# Mutating an antibody Fv against a BrnT family toxin

The target, a BrnT family toxin from a Deltaproteobacteria bacterium: MRFRELEAEWDDDNIEHIARHGVTPEEVEEIVYEDCYPSWIVRGRRRGIKETRWTVFGQTCAGRYLIAVIAPYTQRGVWRAVTARDMEHHTRRRYQQWRRS

The starting antibody Fv: VH: EVQLQESGPSLVKPSQTLSLTCSVTGDSITDDAWSWIRKFPGNKLEYMGYINDGGTTLYHPSLKSRISITRDTSKNQYYLQLNSVTTEDTATYYCARYDLAYWGQGTSVTVSS VL: DIVLTQSPATLSVTPGDSVSLSCRASQSVKNVLHWYQQKSHESPRLLIKYASKLESGIPSRFSGSGSGTDFTLSINSVETEDFGMYFCQQGYSPPFTFGGGTKLEIK

The predicted pose of the binder on its target:
């Protein structure tokens, strides 16, 4: 995982997208950088999409369980949030089990 | 255009529950997150909390034991309940969209015996 | 909580003066800093978002600058309708917090 060396890139587009779910930039950064808790990070593949995307399951320092999709742009030294929202109940249980193992 | 309107009592006795309604027009409350903010005498603003598009709430830590934010999607309304009020809860209360670009007119609430 | 400190608390000016208002954050909020105007008996009105982006319908005499911890709202040639309170607000870290405000008043 190389996200520690990348800066989060925020603009009104991605901030306003996650704001509909009540998610702030800092909360996404906390799970991407694993500031307080380890994150379950899975590389995504999609037909017709060329950029690499990662799904991040994590817990914020305040204890909120989030799922985020991010895209790294390593030549520019940044990553961008594509979306972020609360984990559903089933996803939270799977993340908690993962974290204990 | 998104419009928000607060309604509720202007006077509440100490130890009672403050209950306010925000009526939203021009947008569905299930498409965004919605906030309560208050302004104390002396022009100090406090963000109280929100309810998001999925109905999940988040509250300011200092209020977490006393606050409840709920919604009725069929009426396109969301609500504030603040329990066990004291005179220190005297303020103008605003509802606003989460991005704080659209605000209601505000409603003045006095907590007094 | 991120503390936003606004200075000065009061600015007394004559219409036509140019002014700058300061907002300092206790830690970096990146560019997620917004400016509001509030006149007596009105709700807050968004002026500048993301430190420097002018909100639609706001006169071009308003501008914003800064990033990280130090931010400035500038009003070029103050008009009589500009008198009132000005607040900064950070949207980077929950809970959202506001500055204590700067009162812009007629001299």
């Amino acid at each position: 995982m190389r996200f520690r060396e990348l800066e989060a890139e925020w603009d009104d587009d991605n901030i306003e997208h996650i704001a509909r779910h009540g998610v702030t930039p800092e909360e996404v950064e906390e799970i991407v950088y694993e500031d307080c808790y380890p994150s379950w990070i899975v590389r995504g593949r999609r037909r017709g999409i060329k950029e690499t995307r990662w799904t991040v399951f994590g817990q914020t320092c305040a204890g909120r369980y989030l799922i985020a999709v991010i895209a790294p742009y390593t030549q520019r030294g940044v990553w961008r949030a594509v979306t972020a929202r609360d984990m559903e109940h089933h996803t939270r249980r799977r993340y908690q089990q993962w974290r204990r193992s | 255009e998104v419009q928000l309107q607060e309604s509720g009592p202007s006077l509440v006795k100490p130890s009672q529950t403050l209950s306010l309604t925000c009526s939203v027009t021009g947008d569905s409350i299930t498409d965004d997150a919605w906030s309560w903010i208050r302004k104390f005498p002396g022009n100090k603003l406090e963000y109280m909390g929100y309810i998001n598009d999925g109905g999940t709430t988040l509250y300011h830590p200092s209020l977490k034991s006393r606050i409840s934010i709920t919604r009725d999607t069929s009426k396109n309304q969301y609500y504030l309940q603040l329990n066990s009020v004291t005179t220190e809860d005297t303020a103008t209360y605003y509802c606003a969209r989460y991005d704080l670009a659209y605000w209601g007119q505000g409603t003045s609430v006095t907590v007094s015996s | 909580d991120i503390v936003l400190t606004q200075s000065p608390a009061t600015l007394s000016v004559t219409p036509g003066d140019s002014v700058s208002l300061s907002c300092r954050a206790s830690q970096s909020v990146k560019n997620v800093l917004h400016w509001y105007q509030q006149k007596s008996h009105e709700s807050p009105r968004l002026l500048i978002k993301y430190a420097s982006k002018l909100e639609s319908g706001i006169p071009s005499r308003f501008s914003g600058s800064g990033s990280g911890t130090d931010f400035t709202l500038s009003i070029n040639s103050v008009e009589t309708e500009d008198f009132g309170m000005y607040f900064c607000q950070q949207g980077y870290s929950p809970p959202f917090t506001f500055g204590g405000g700067t009162k812009l008043e007629i001299k």

Residues are numbered sequentially along each chain. All structures and outcomes here were computed, not measured by experiment.

In the starting model, the heavy chain covered target A19 to G22 and reached R64 and D86. The light chain met target I15, the stretch from T24 to E27, and the acidic D12, E16 and E29.

## 1. Light-chain position 92

The first mutation, Y to K at light-chain position 92, was predicted to bind far less avidly than the starting design, which was retained. In CDR-L3, Y92 had rested against target P25, E26 and E29, hydrogen bonding to E29 and, backbone to backbone, to E26. The variant could not be placed reliably. Lysine suits acidic neighbours in charge, but probably could not replace the ring's broad surface.

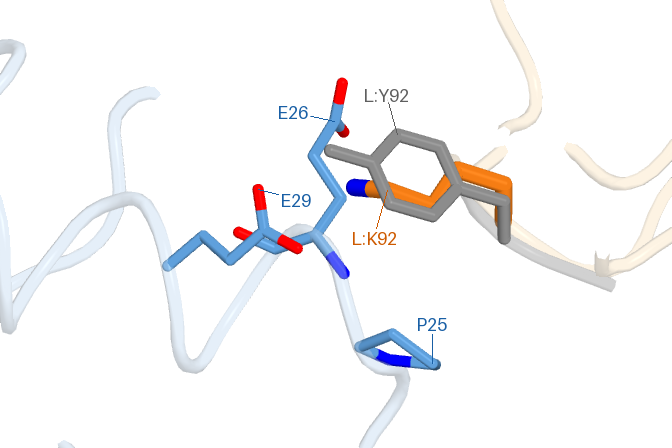
Light-chain Y to K at position 92, laid onto the earlier pose, with the old side chain gray, the new one orange and target P25, E26 and E29 blue. Dashes in these pictures mark polar contacts in a single prediction; only those that persist from model to model count as bonds in the text.

## 2. Heavy-chain position 50 and light-chain position 91

Our calculations indicated that Y to F at heavy-chain position 50, with G to E at light-chain position 91, strongly disfavored complex formation. Both were dropped. Heavy-chain Y50 had hydrogen bonded to target R64 and the G22 backbone, while light-chain G91 had only grazed target T24 and P25. No dependable pose emerged. The lost hydroxyl or the added acid could have been responsible.

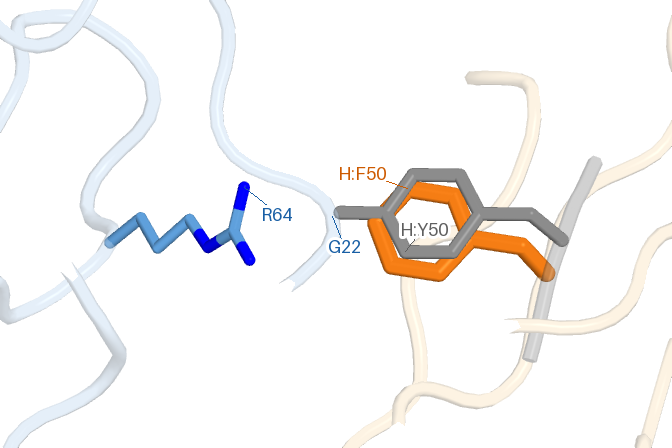
Heavy-chain Y to F at position 50, with target G22 and R64.

## 3. Heavy-chain position 52 and light-chain position 49

For N to Q at heavy-chain position 52, with K to Y at light-chain position 49, the computed verdict was a severely impaired binder. Neither was kept. Heavy-chain N52 had hydrogen bonded to target D86 and the H21 backbone, and light-chain framework residue K49 had formed a salt bridge with target E16. The variant's pose was uncertain, and the longer amide and missing charge could not be judged separately.

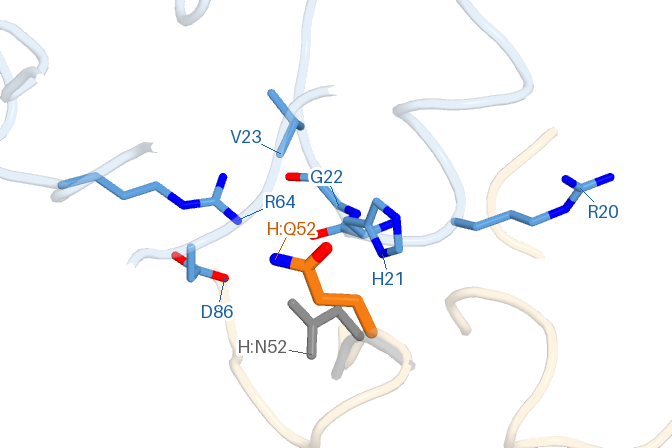
Heavy-chain N to Q at position 52, laid onto the earlier pose, with target H21, R64 and D86.

## 4. Heavy-chain position 98 and light-chain position 91

With Y to F at heavy-chain position 98 and G to S at light-chain position 91, predicted engagement persisted essentially unchanged, so the starting design stayed. In CDR-H3, F98 lost tyrosine's hydrogen bond to the target G22 backbone but still covered A19 and G22, suggesting that the ring mattered more than the hydroxyl. Light-chain S91, like glycine, only brushed target T24 and P25.

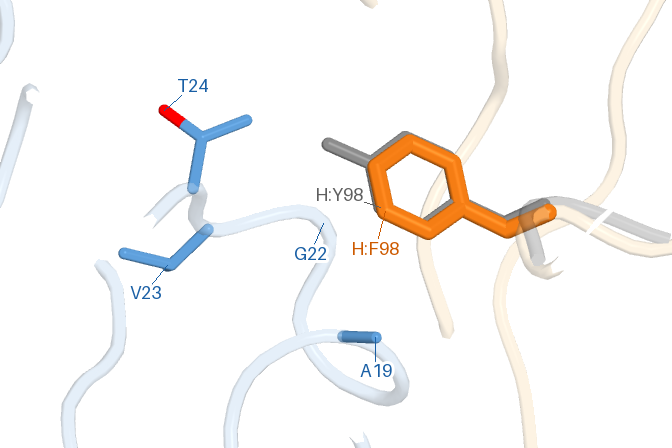
Heavy-chain Y to F at position 98, with target A19 and G22.

## 5. Light-chain position 31

The variant with N to F at light-chain position 31 was predicted to bind more avidly and became the best design so far. In CDR-L1, N31 had scarcely reached target W10, whereas F31 lay against W10, D11 and I15. Burying the nonpolar surfaces of W10 and I15 probably explained the gain. Nearby, light-chain V32 lost contact with I15, and light-chain Y50 settled against target E16.

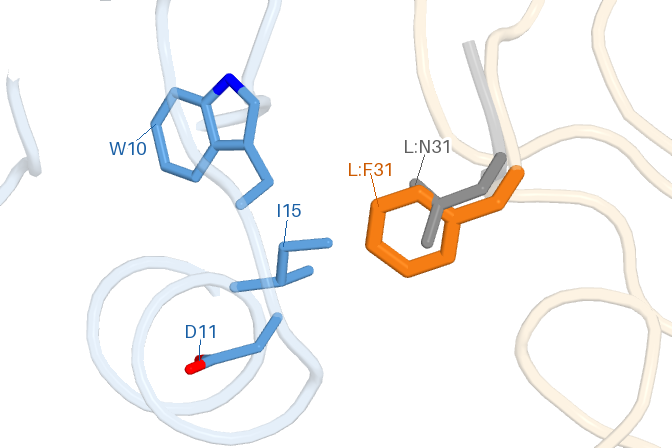
Light-chain N to F at position 31, with target W10, D11 and I15.

## 6. Heavy-chain position 52

Calculations indicated that N to W at heavy-chain position 52 strongly disfavored the complex, and it was discarded. No credible pose was found. The bulky indole probably could not fit where asparagine had linked target H21 and D86.

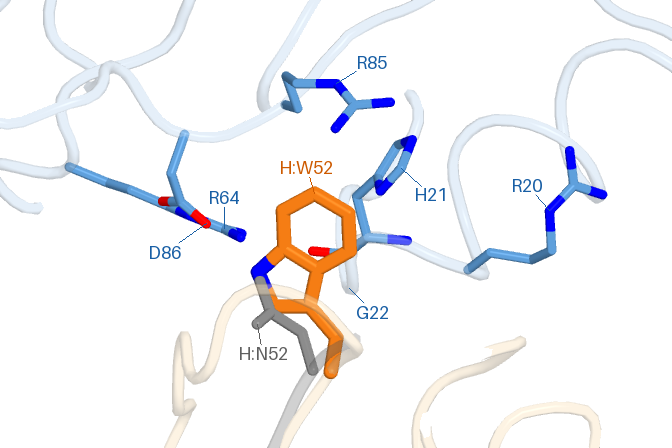
Heavy-chain N to W at position 52, laid onto the earlier pose, with target H21, R64 and D86.

## 7. Heavy-chain position 32

The mutation D to R at heavy-chain position 32 was predicted to impair the binder badly and was set aside. In CDR-H1, D32 had lain against target R20. The variant could not be positioned with confidence. Like charges may have repelled in this design, although that need not hold in other surroundings.

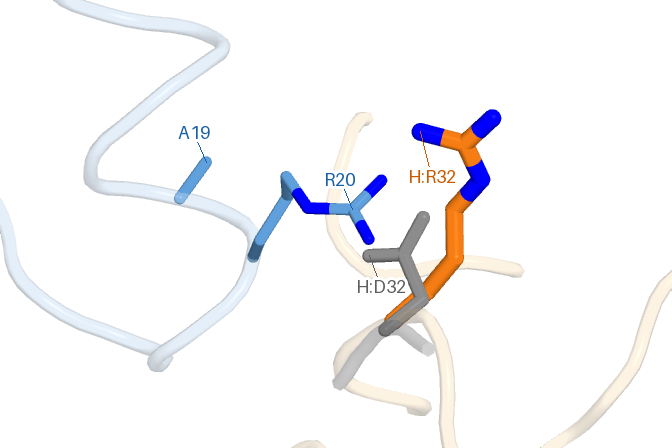
Heavy-chain D to R at position 32, with target A19 and R20.

## 8. Heavy-chain position 33

With A to Q at heavy-chain position 33, modelled engagement waned sharply, and alanine stayed. A33 had formed a backbone-to-backbone hydrogen bond with target R20. The variant had no trustworthy pose, perhaps because so close an approach left little room for glutamine.

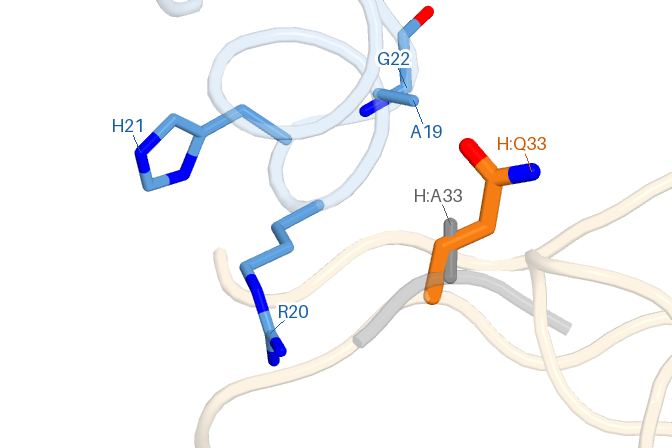
Heavy-chain A to Q at position 33, with target A19 to G22.

## 9. Heavy-chain position 52 and light-chain position 31

The variant combining N to S at heavy-chain position 52 with F to I at light-chain position 31 was expected to bind less avidly than the best design so far and was not kept. Heavy-chain S52 still hydrogen bonded to target D86 but lost H21. Light-chain I31 kept target D11 and I15 but lost W10. Elsewhere, heavy-chain T56 gained a hydrogen bond to D86, heavy-chain D53 came unfavorably near that acid, and light-chain Y50 lost a hydrogen bond to target E16. Either smaller side chain could have caused the decline.

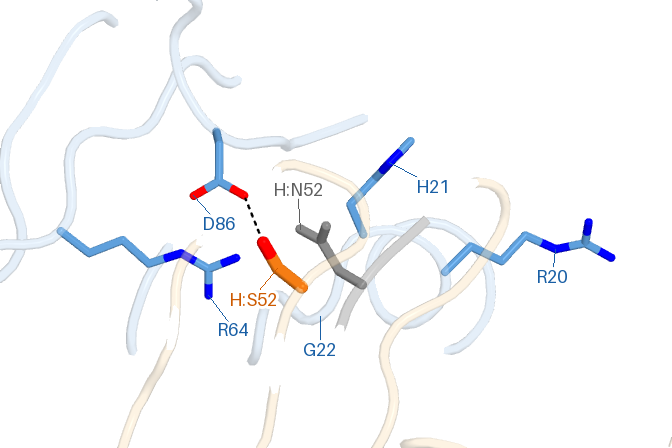
Heavy-chain N to S at position 52, with target H21 and D86.

## 10. Light-chain positions 50 and 91

Our calculations indicated that Y to Q at light-chain position 50, with G to L at light-chain position 91, heavily disfavored complex formation. Both were rejected. In CDR-L2, Y50 had covered target D12, I15 and E16 and hydrogen bonded to E16. The variant's placement was unreliable. Removing that ring, or crowding target T24 and P25 with leucine, might explain the loss.

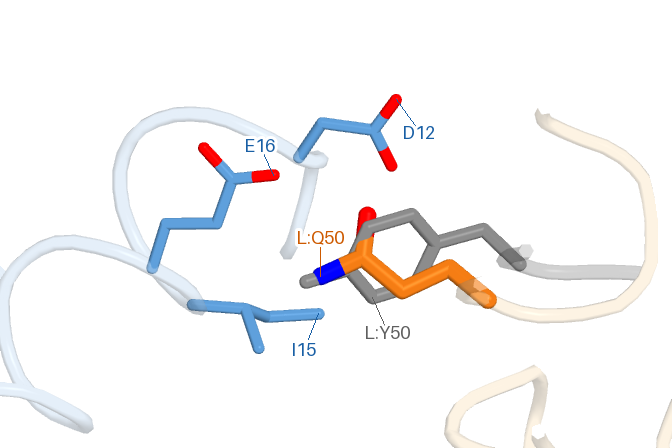
Light-chain Y to Q at position 50, with target D12, I15 and E16.

## 11. Light-chain position 31

For F to Y at light-chain position 31, the predicted verdict was a greatly impaired binder, so phenylalanine remained. Adding just a hydroxyl to the ring beside target W10, D11 and I15 left no convincing pose. That group may have lacked room or a partner, but the contacts did not explain so large an effect.

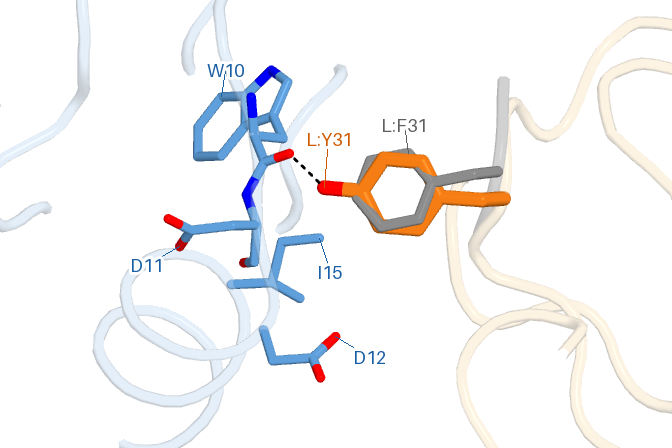
Light-chain F to Y at position 31, with target W10, D11 and I15.

## 12. Heavy-chain position 52

With N to R at heavy-chain position 52, predicted engagement fell steeply, and asparagine was retained. R52 touched target H21 and formed a salt bridge with D86, but lost the hydrogen bond to the H21 backbone and sat near the positive target R64. Heavy-chain Y98 shifted from target G22 to R20, and heavy-chain D32 formed a salt bridge with R20. Repulsion and rearrangement apparently outweighed the new ion pairs.

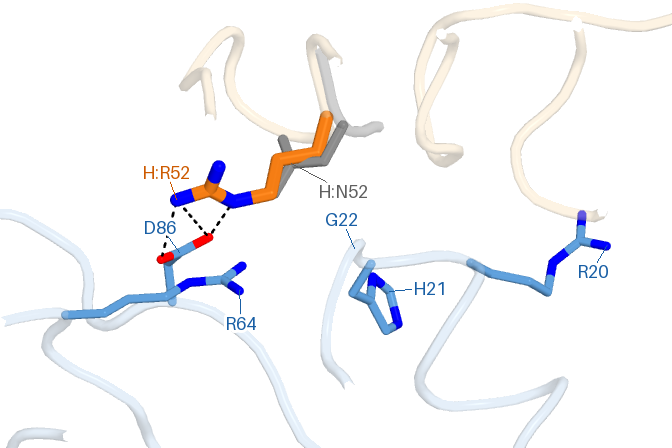
Heavy-chain N to R at position 52, with target H21, R64 and D86.

## 13. Heavy-chain positions 58 and 98

The variant with L to F at heavy-chain position 58 and Y to F at heavy-chain position 98 was predicted to bind more avidly and became the best design so far. L58 had skimmed target E27 and R64, while F58 made no consistent contact. F98 again stayed against target A19 and G22 without the hydrogen bond. These contacts did not explain the gain, and neither mutation was tested alone.

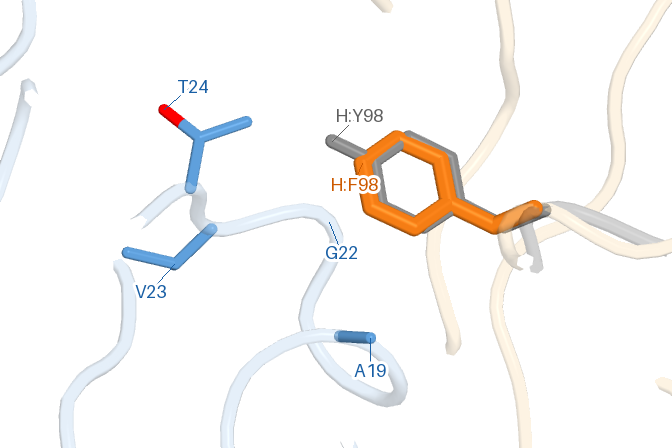
Heavy-chain Y to F at position 98, with target A19 and G22.

## 14. Heavy-chain position 32 and light-chain position 91

Calculations indicated that D to R at heavy-chain position 32, with G to S at light-chain position 91, favored complex formation, and both were carried forward. Heavy-chain D32 had by then only grazed target R20, whereas R32 lay against it despite their like charges. Light-chain S91 stayed marginal to target T24 and P25. Heavy-chain A33 lost its backbone bond to R20, and heavy-chain N52 lost target H21. Arginines can stack, but the gain had no clear explanation. The contrast with step 7 suggested that the accompanying mutations mattered.

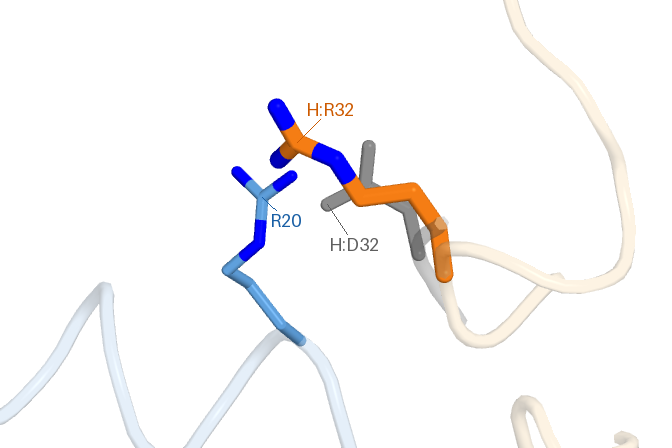
Heavy-chain D to R at position 32, with target R20.

## 15. Heavy-chain positions 58 and 99

For F to L at heavy-chain position 58, with D to S at heavy-chain position 99, the computed verdict was a much poorer binder. Neither was adopted, and the pose was unresolved. F58 had come to rest against target R64, a favorable partner for an aromatic ring. D99 had made no lasting target contact but might have supported CDR-H3, so either change could have mattered.

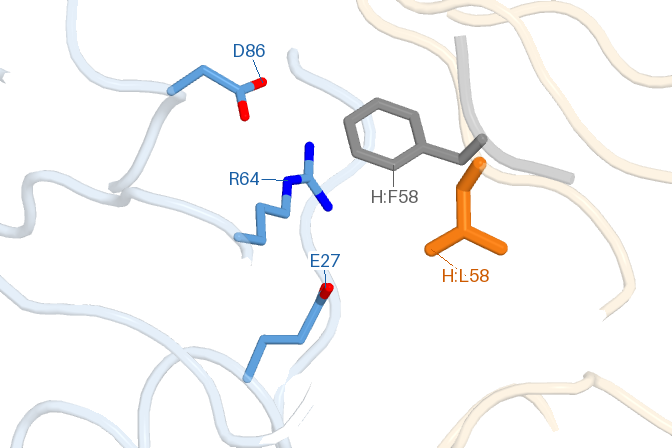
Heavy-chain F to L at position 58, laid onto the earlier pose, with target E27, R64 and D86.

## The final design and what the target wants

The best design overall came from step 14: VH: EVQLQESGPSLVKPSQTLSLTCSVTGDSITDRAWSWIRKFPGNKLEYMGYINDGGTTFYHPSLKSRISITRDTSKNQYYLQLNSVTTEDTATYYCARFDLAYWGQGTSVTVSS VL: DIVLTQSPATLSVTPGDSVSLSCRASQSVKFVLHWYQQKSHESPRLLIKYASKLESGIPSRFSGSGSGTDFTLSINSVETEDFGMYFCQQSYSPPFTFGGGTKLEIK

It carried heavy-chain R32, F58 and F98 and light-chain F31 and S91. Its interface was confidently modelled, and it was predicted to bind far better than the starting design.

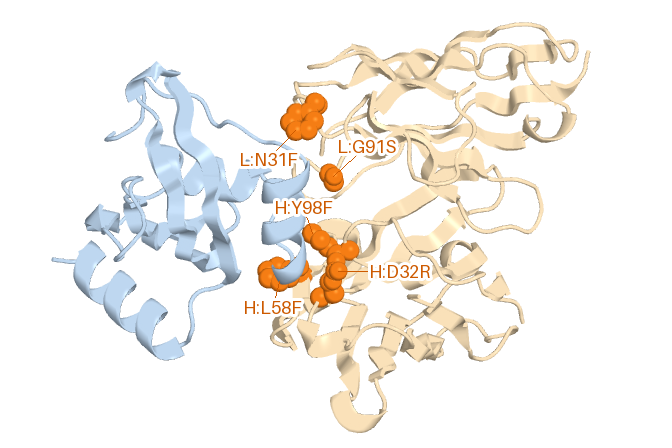
The final complex, with the target pale blue, the binder pale orange and side chains that differ from the start as orange spheres.

On the light chain, the predictions favored phenylalanine at position 31 against target W10 and I15, and tyrosine at position 92 over P25, E26 and E29. Light-chain Y50 and the lysines at 30, 49 and 53, paired with target E29, E16 and D12 respectively, persisted but were never tested individually. Light-chain position 91 tolerated glycine or serine, while larger residues appeared only in poorly predicted pairs.

On the heavy chain, the predictions favored a compact asparagine at position 52 beside target D86, alanine at 33, and a ring at 98 over A19 and G22. The best model also kept heavy-chain Y50 bonded to target G22 and R64, with heavy-chain F58 against R64. Arginine at heavy-chain position 32 was favored only alongside other mutations.

The predictions argued against bulk at heavy-chain positions 33 and 52, a hydroxyl on light-chain F31, and trading the light-chain Y92 ring for a positive charge.